The binder covers an exposed stretch of β-sheet, the helical surface beside it and nearby loops on a DUF6894 family protein from Methylobacterium. This surface mixes hydrophobic side chains with charged ones and with exposed backbone. All structures and binding outcomes here come from computation, and none has been measured.

Target sequence: MPRYFFHFRDDHGSLGHVDTVLPDSGAARLAAIKMMGKVLSGEAEKMTLSEMWHLEVVDGAEAPVFALQIHSTSTGRNRRLAN

Starting antibody Fv: VH: QVQLVQSGAEVKKPGSSVKVSCKASGGRFYLYTIGWVRQAPGQGLEWVGSVAPLIEKENYARKFQGRVTITADKSSNIAYMELTSLRFEDTAVYYCARGPDPSGKKPPRPPSNGMDVWGQGTTVTVSS VL: QSALTQPPSASGSPGQSVTISCTGTYNNIGGGYSVSWYQQHAGKVPKLMIFEDSVRPSGVPDRFSGSKSGNTASLTVSGLQAEDEADYYCSSFDDSSLAAVFGGGTKLTVL

Computed backbone of the complex, before any changes:
Amino acid sequence: MPRYFFHFRDDHGSLGHVDTVLPDSGAARLAAIKMMGKVLSGEAEKMTLSEMWHLEVVDGAEAPVFALQIHSTSTGRNRRLAN
Amino acid sequence: QVQLVQSGAEVKKPGSSVKVSCKASGGRFYLYTIGWVRQAPGQGLEWVGSVAPLIEKENYARKFQGRVTITADKSSNIAYMELTSLRFEDTAVYYCARGPDPSGKKPPRPPSNGMDVWGQGTTVTVSS
Amino acid sequence: QSALTQPPSASGSPGQSVTISCTGTYNNIGGGYSVSWYQQHAGKVPKLMIFEDSVRPSGVPDRFSGSKSGNTASLTVSGLQAEDEADYYCSSFDDSSLAAVFGGGTKLTVL
């Protein structure tokens, strides 16, 4: 089975990476979506979510398979003002 | 800079168990594969196993299969390695480690097994 | 294990170059899997010197270089200095065990 590589980053750089063996690129796409769901759930609960997240998926030949970009915007009254 | 801080030295009797912790001081360790490597006195580096917490995947070296359990607590940024049925030959320094961030923003090349962030090591001594 | 073979020792004089080999099989290095190199001084934690075959982490001098061809990876240390005296380990993913493996280590002596 092919190996797929999942790279998490934000606007400041790399946040982490994992790899695993999956049957095909469709399975890799589904895994990526599930991974991002876990990240969003965990990060939202900690109030540590960055404003923009990227998840990039490549295969063993570094060919692109799938990508996700997640944007969040804080507009609530609980936002602290800088200076 | 991310630091990995491990639990303190342990002295154990044969047949007992040890659980070593590894806490990341920052970052999101659950987005990495966390590896465990040991080194017996005067010997080389030996892979024990790893955990990728996000995908709930563990890999163990064959010689430790059935005696090692590697886990992670995503909410606390702590990974654990537990080794049971300890023997004298399990006397070693146990390290946790994770891989480097890729240069720039592109994904790491497959598979990346480089580990550039290491814990300070935990000495486990198995003695009667 | 013996999946990756390194010479047990290597030596050179200050200012010279030394190359340390790491030979695997088609299940690891020969299968195209990335090679990493670690330096370990006595009593210290390992330090990553090369990853992804030839990439230096930030802070590693450019006199350390890595290459890979077929089943064999090489670490070259040019302009040898006394501080380069250490043990050096290669590592690769191994497809048959689905895990990382290390070479046995090479003790580099600076004469």

Residues are numbered sequentially along each chain, not by an antibody numbering scheme. Each mutant is made from, and compared with, the working design: the best so far, initially the starting Fv.

Q: Heavy-chain Leu54, in CDR-H2, rests against target Phe8, Met35, Lys38 and Val39, and its backbone hydrogen-bonds to Lys38. Heavy-chain Pro110, in CDR-H3, lies on target Phe5, Gly60 and Glu62. What does Leu54Phe + Pro110Ile do?

A: The mutant is predicted to bind far worse. No reliable pose emerges, so there are no new contacts to read. Phenylalanine may crowd the leucine's site, or losing proline may loosen CDR-H3, but the two effects cannot be separated.

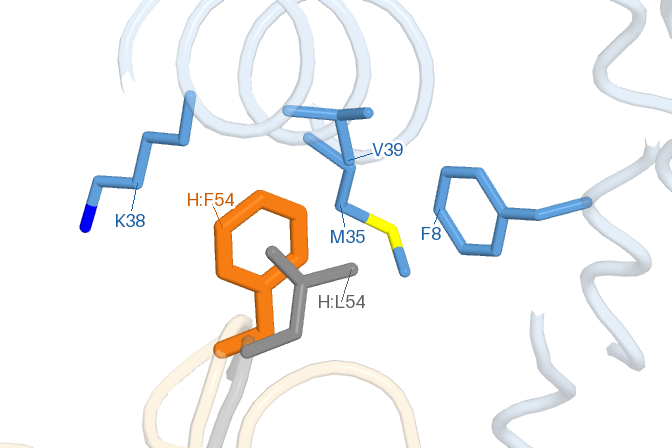
Heavy-chain Leu54Phe by target Phe8, Met35, Lys38 and Val39, with the old side chain gray, the new one orange and target residues blue. In every panel, a dashed line is a polar contact in that particular model; the text goes by what most predictions agree on, which may be fewer bonds.

Q: Heavy-chain Tyr30, in CDR-H1, hydrogen-bonds to target Glu43, and the backbone of heavy-chain Lys105, in CDR-H3, bonds to target Arg9. How does Tyr30Phe + Lys105Tyr fare?

A: It ranks far lower, and its placement on the target is uncertain. Phenylalanine lacks the hydroxyl to donate to Glu43, a plausible cost, though exchanging a flexible lysine for a ring could matter as much.

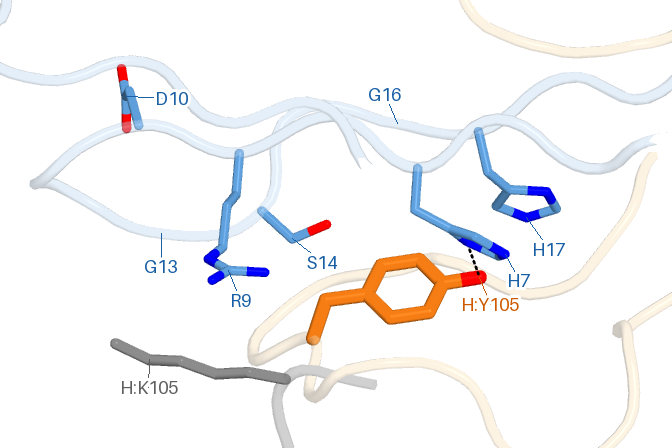
Heavy-chain Lys105Tyr near target His7, Arg9, Asp10 and Ser14.

Q: Heavy-chain Ala52 just grazes target Val18, near where heavy-chain Leu54 meets target Phe8 and the helix. What follows from Ala52His + Leu54Val?

A: The pair is expected to reduce affinity greatly, and no dependable pose is found. Histidine may be too large for its space, valine may be too short to fill the leucine's, or both.

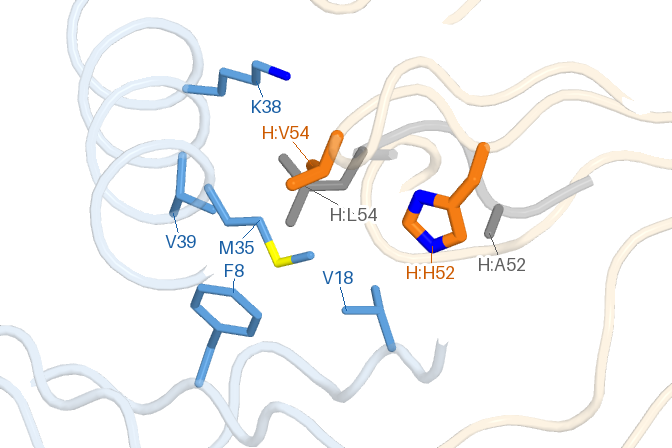
Heavy-chain Ala52His + Leu54Val with target Phe8, Val18, Met35, Lys38 and Val39.

Q: What about heavy-chain Leu54Trp alone, replacing the leucine that sits among target Phe8, Met35, Lys38 and Val39?

A: Binding is predicted to be far worse, again without a trustworthy pose. Here a single edit is responsible. The likely reading is that this hollow between sheet and helix cannot hold a large, rigid ring, however hydrophobic.

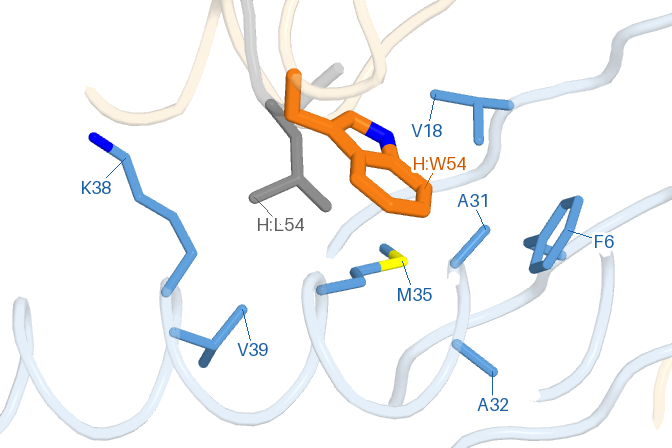
Heavy-chain Leu54Trp among target Phe6, Val18, Met35, Lys38 and Val39.

Q: Heavy-chain Tyr32, in CDR-H1, lies along target Leu15, Gly16 and His17. What is the effect of Tyr32Phe?

A: The mutant is predicted to bind better and becomes the working design. Phe32 covers the same stretch of strand, and heavy-chain Pro102 gains contact with target Ser14. The tyrosine hydroxyl had no hydrogen bond to the target, so removing it probably keeps the useful ring while sparing the cost of burying a polar group.

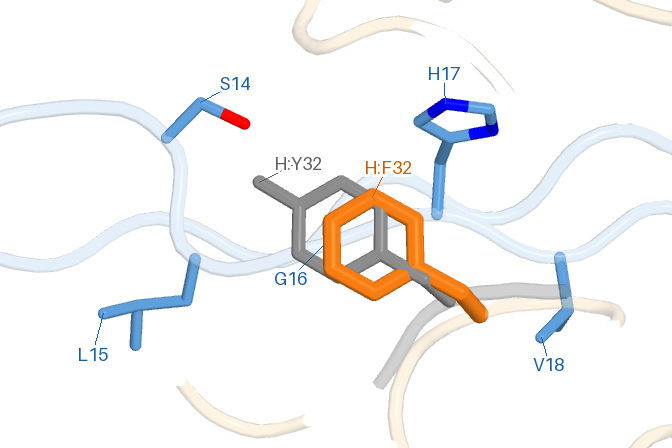
Heavy-chain Tyr32Phe against target Leu15, Gly16 and His17.

Q: Heavy-chain Ala52 skims target Val18, while heavy-chain Leu54 contacts target Phe8, Met35, Lys38 and Val39. Where does Ala52Thr + Leu54Ile rank?

A: It ranks lower. Both new side chains press on Val18, and Ile54 keeps Met35 and Lys38 but leaves Phe8 and Val39. Heavy-chain Glu56 gains a salt bridge to Lys38, while heavy-chain Pro102 loses target Ser14. Two β-branched residues may compete for room and hold the loop away from Phe8, though neither edit is tested alone.

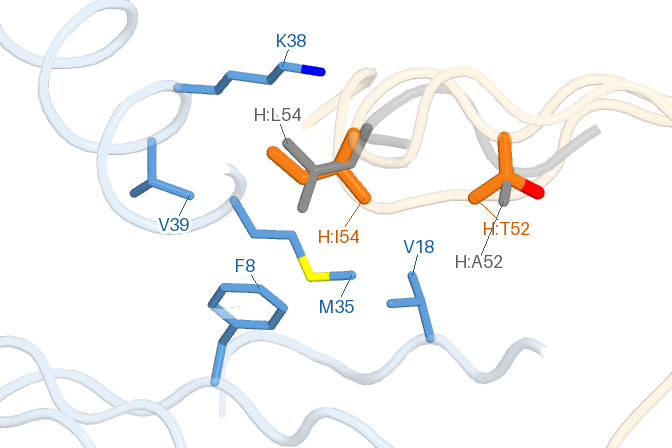
Heavy-chain Ala52Thr + Leu54Ile with target Phe8, Val18, Met35, Lys38 and Val39.

Q: Heavy-chain Arg28, in CDR-H1, leans on target Trp53 and forms a salt bridge with target Glu43. Light-chain Tyr33, in CDR-L1, only brushes target Arg3. What does heavy-chain Arg28His + light-chain Tyr33Asp do?

A: It is expected to reduce affinity. Asp33 pairs with Arg3, but His28 trades its salt bridge for a hydrogen bond and touches target Leu15 instead of Trp53. Heavy-chain Phe32 loses its hold on the strand, although heavy-chain Tyr30, Leu31 and Leu54 add contacts. The disturbance of CDR-H1 may outweigh the new charge pair.

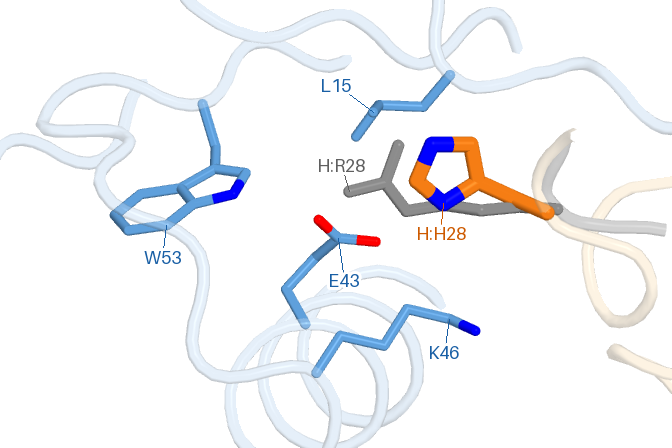
Heavy-chain Arg28His near target Leu15, Glu43, Lys46 and Trp53.

Q: Light-chain Asp95, in CDR-L3, has no lasting contact with the target. How does Asp95Phe compare?

A: This mutant is predicted to bind worse. Phe95 reaches target Met1, but a chain terminus is often mobile and may offer little in return for placing a greasy ring where a soluble residue was.

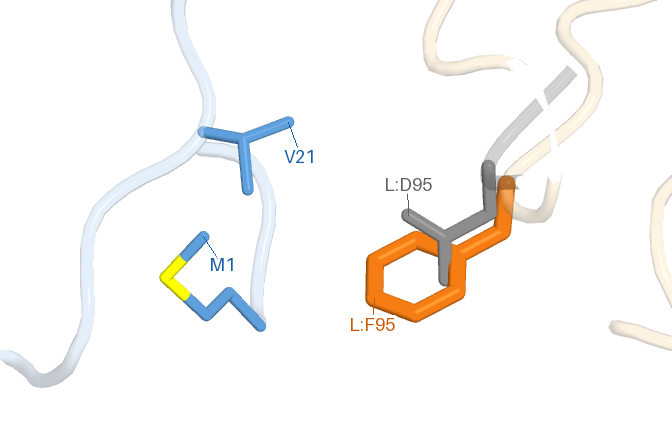
Light-chain Asp95Phe near target Met1 and Val21.

Q: Heavy-chain Gly104, in CDR-H3, makes no steady contact either. What happens with Gly104Tyr?

A: The mutant ranks lower. Tyrosine finds no stable partner, so the contacts do not explain the drop. Glycine permits backbone angles that other residues resist, and the loop may need that freedom.

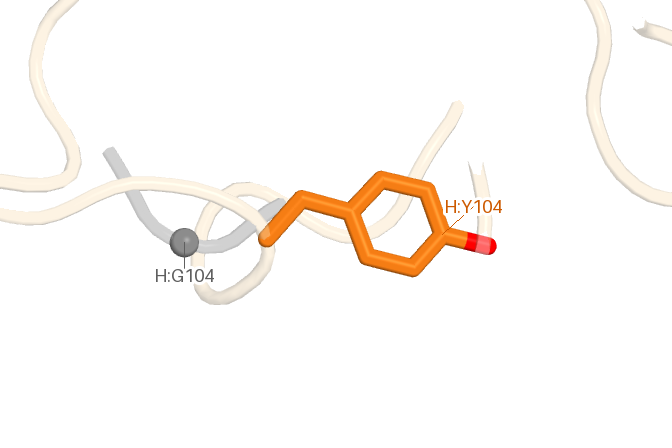
Heavy-chain Gly104Tyr, with no target residue close enough to be drawn.

Q: Heavy-chain Ser112, in CDR-H3, sits at the fringe of target Phe5. What does Ser112Leu bring?

A: Predicted binding is worse, even though Leu112 and heavy-chain Pro108 both gain contact with target His17. Added contact need not be a gain: the loop may prefer a small residue here.

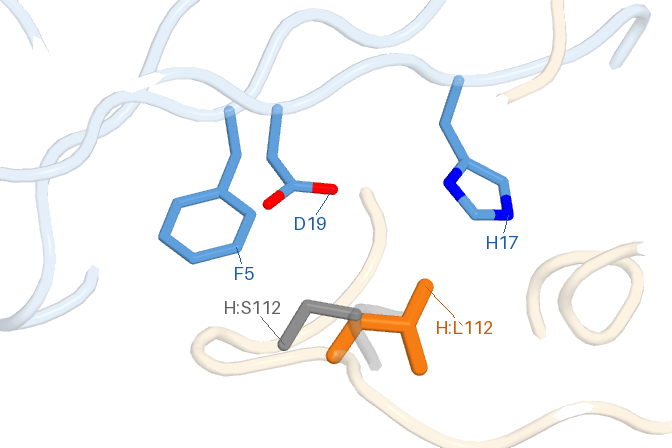
Heavy-chain Ser112Leu near target Phe5, His17 and Asp19.

Q: The neighbouring heavy-chain Asn113 lightly touches target Asp19. How does Asn113Thr fare?

A: The edit is expected to reduce affinity. Thr113 has no persistent target contact. Losing so faint a touch explains little, and a β-branched side chain may also suit the loop's shape less well.

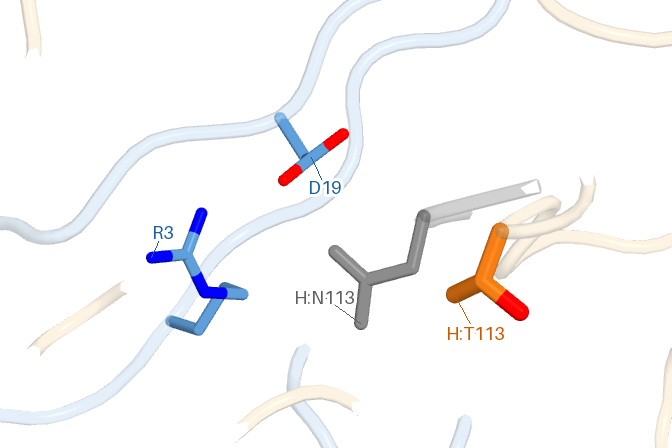
Heavy-chain Asn113Thr near target Arg3 and Asp19.

Q: Heavy-chain Tyr30 hydrogen-bonds to target Glu43. What is the result of Tyr30Arg?

A: It ranks lower. Arg30 forms a salt bridge with Glu43 and contacts target Val39 and Gly42, but it also approaches the like-charged target Lys46. The pose shifts: heavy-chain Arg28 gains bonds to target Asp10 and Ser50, while heavy-chain Lys57 nears target Arg3, another like charge. Heavy-chain Leu31 loses its backbone bond to target His17, and heavy-chain Phe32 leaves target Leu15 and Gly16. The new salt bridges probably cannot repay the repulsion and the lost grip on the strand.

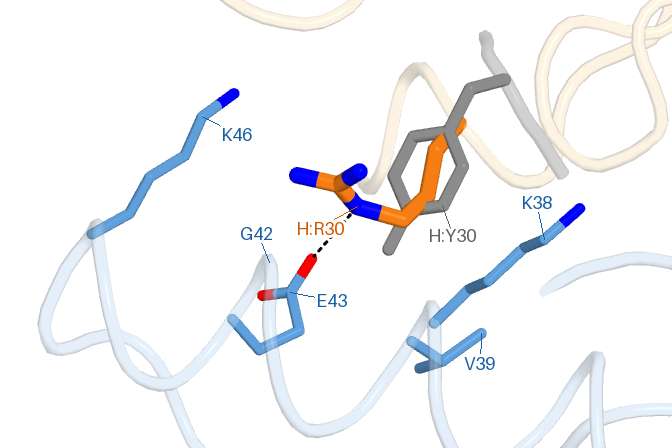
Heavy-chain Tyr30Arg with target Val39, Gly42, Glu43 and Lys46.

Q: In the working design, neither heavy-chain Asp101 nor Gly104 holds a steady target contact. What comes of Asp101Leu + Gly104Tyr?

A: The mutant is predicted to bind far worse. Leu101 merely skims target Ser14, Leu15 and Gly16, while Tyr104 settles on target Arg9 and Gly13. These contacts do not account for the loss. Gly104Tyr was already unfavorable alone, and removing the aspartate may further unsettle CDR-H3.

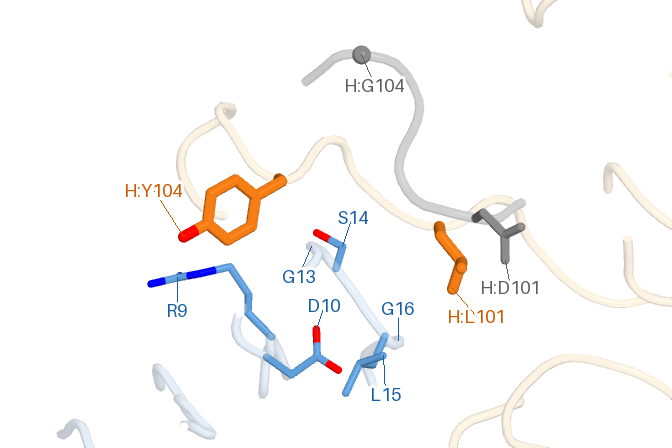
Heavy-chain Asp101Leu + Gly104Tyr near target Arg9, Gly13, Ser14, Leu15 and Gly16, with the old binder laid onto the new pose.

Q: Heavy-chain Leu54 contacts target Phe8, Met35, Lys38 and Val39, and light-chain Phe93, in CDR-L3, rests on target Arg3. What does heavy-chain Leu54Ile + light-chain Phe93Tyr do?

A: The pair is expected to enhance affinity, and both edits join the working design. Ile54 exchanges Val39 for target Val18 while keeping Phe8, Met35 and the backbone bond to Lys38. Heavy-chain Tyr30 picks up Val39, and heavy-chain Glu56 forms a salt bridge with Lys38. Tyr93 stays against Arg3 and adds a hydrogen bond to it.

Either edit could supply the gain. Ile54 lost Phe8 when paired with heavy-chain Thr52, which suggests that it fits more comfortably beside alanine.

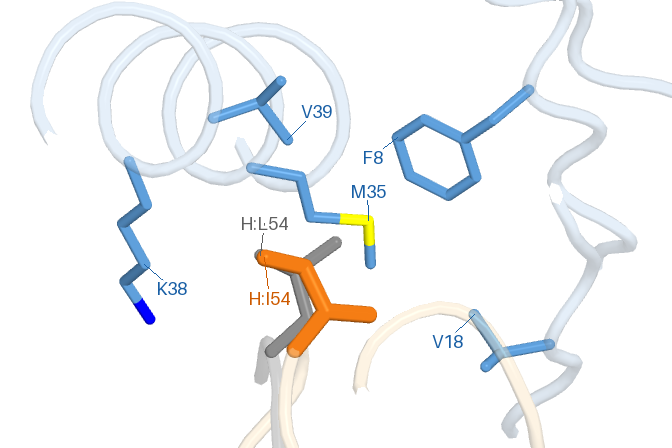
Heavy-chain Leu54Ile among target Phe8, Val18, Met35, Lys38 and Val39.

Q: Heavy-chain Pro108, in CDR-H3, now makes only glancing contact with target Phe5 and His17. How does Pro108Arg compare?

A: It ranks about the same and is not kept. Arg108 lies against target Glu62 without a salt bridge, while heavy-chain Tyr30 loses target Val39 and heavy-chain Pro107 loses target Val58. The gain and losses may roughly cancel.

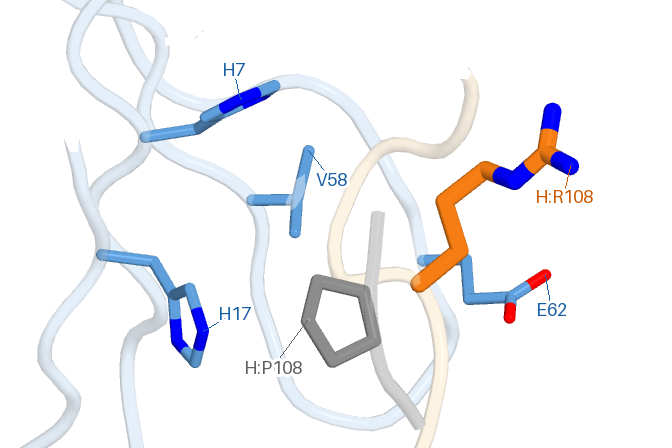
Heavy-chain Pro108Arg near target His7, His17, Val58 and Glu62.

Q: Heavy-chain Ser112 has no regular target contact in the working design. What about Ser112Asn?

A: The mutant is predicted to bind worse. Asn112 gains no partner, heavy-chain Arg28 loses a hydrogen bond to the backbone of target Thr48, and heavy-chain Tyr30 loses target Val39. The effect appears indirect. Since leucine also ranked lower, size may matter more than polarity here.

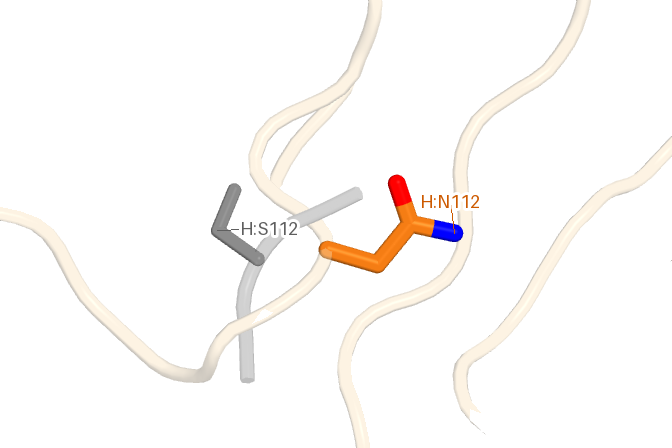
Heavy-chain Ser112Asn, with no target residue near enough to be drawn.

Q: Heavy-chain Gly104 now grazes target Arg9, and heavy-chain Lys105 has no stable contact. What does Gly104Tyr + Lys105Arg do?

A: It ranks far lower. Tyr104 lies on target Arg9 and Gly13, Arg105 finds no partner, and the pose moves. Heavy-chain Arg28, Tyr30 and Pro107 lose their contacts with target Thr48, Val39 and His7, respectively. Every mutant carrying Tyr104 ranks lower, consistent with the loop needing glycine, though the arginine's share is unknown.

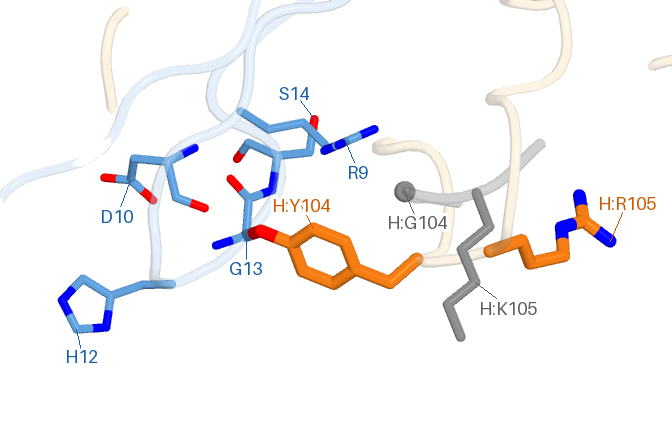
Heavy-chain Gly104Tyr + Lys105Arg near target Arg9, Asp10, His12, Gly13 and Ser14.

The best design overall carries heavy-chain Tyr32Phe + Leu54Ile and light-chain Phe93Tyr. It is predicted to bind far better than the starting Fv, with moderate confidence in the modelled interface.

Final sequence: VH: QVQLVQSGAEVKKPGSSVKVSCKASGGRFYLFTIGWVRQAPGQGLEWVGSVAPIIEKENYARKFQGRVTITADKSSNIAYMELTSLRFEDTAVYYCARGPDPSGKKPPRPPSNGMDVWGQGTTVTVSS VL: QSALTQPPSASGSPGQSVTISCTGTYNNIGGGYSVSWYQQHAGKVPKLMIFEDSVRPSGVPDRFSGSKSGNTASLTVSGLQAEDEADYYCSSYDDSSLAAVFGGGTKLTVL

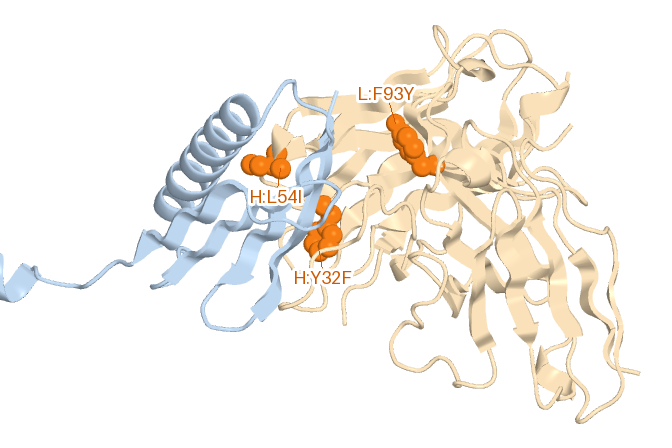
The final complex, with the target pale blue, the binder pale orange and the side chains that differ from the start as orange spheres.

Against this target, the predictions favor close-fitting hydrophobic residues on the strand and in the hollow beside it. The target strand from Leu15 to His17 takes a plain aromatic ring at heavy-chain 32, with backbone hydrogen bonds from heavy-chain Leu31 and Pro100 to His17. The hollow formed by target Phe8, Val18, Met35 and Lys38 suits a medium aliphatic residue at heavy-chain 54, with alanine kept at 52.

Around that core, the favored design gives the target's charges specific partners. Heavy-chain Arg28 and Tyr30 meet Glu43, heavy-chain Glu56 meets Lys38, heavy-chain Arg109 meets Glu62, and light-chain Tyr93 meets Arg3. The prolines of CDR-H3 cover target Phe5, His7 and Val58.

The predictions argue against large rings at heavy-chain 54, a positive charge at heavy-chain 30 near target Lys46, and larger side chains in place of heavy-chain Gly104 and Ser112. They also disfavor adding hydrophobic bulk at the rim, or gaining a salt bridge at the cost of CDR-H1's hold on the strand.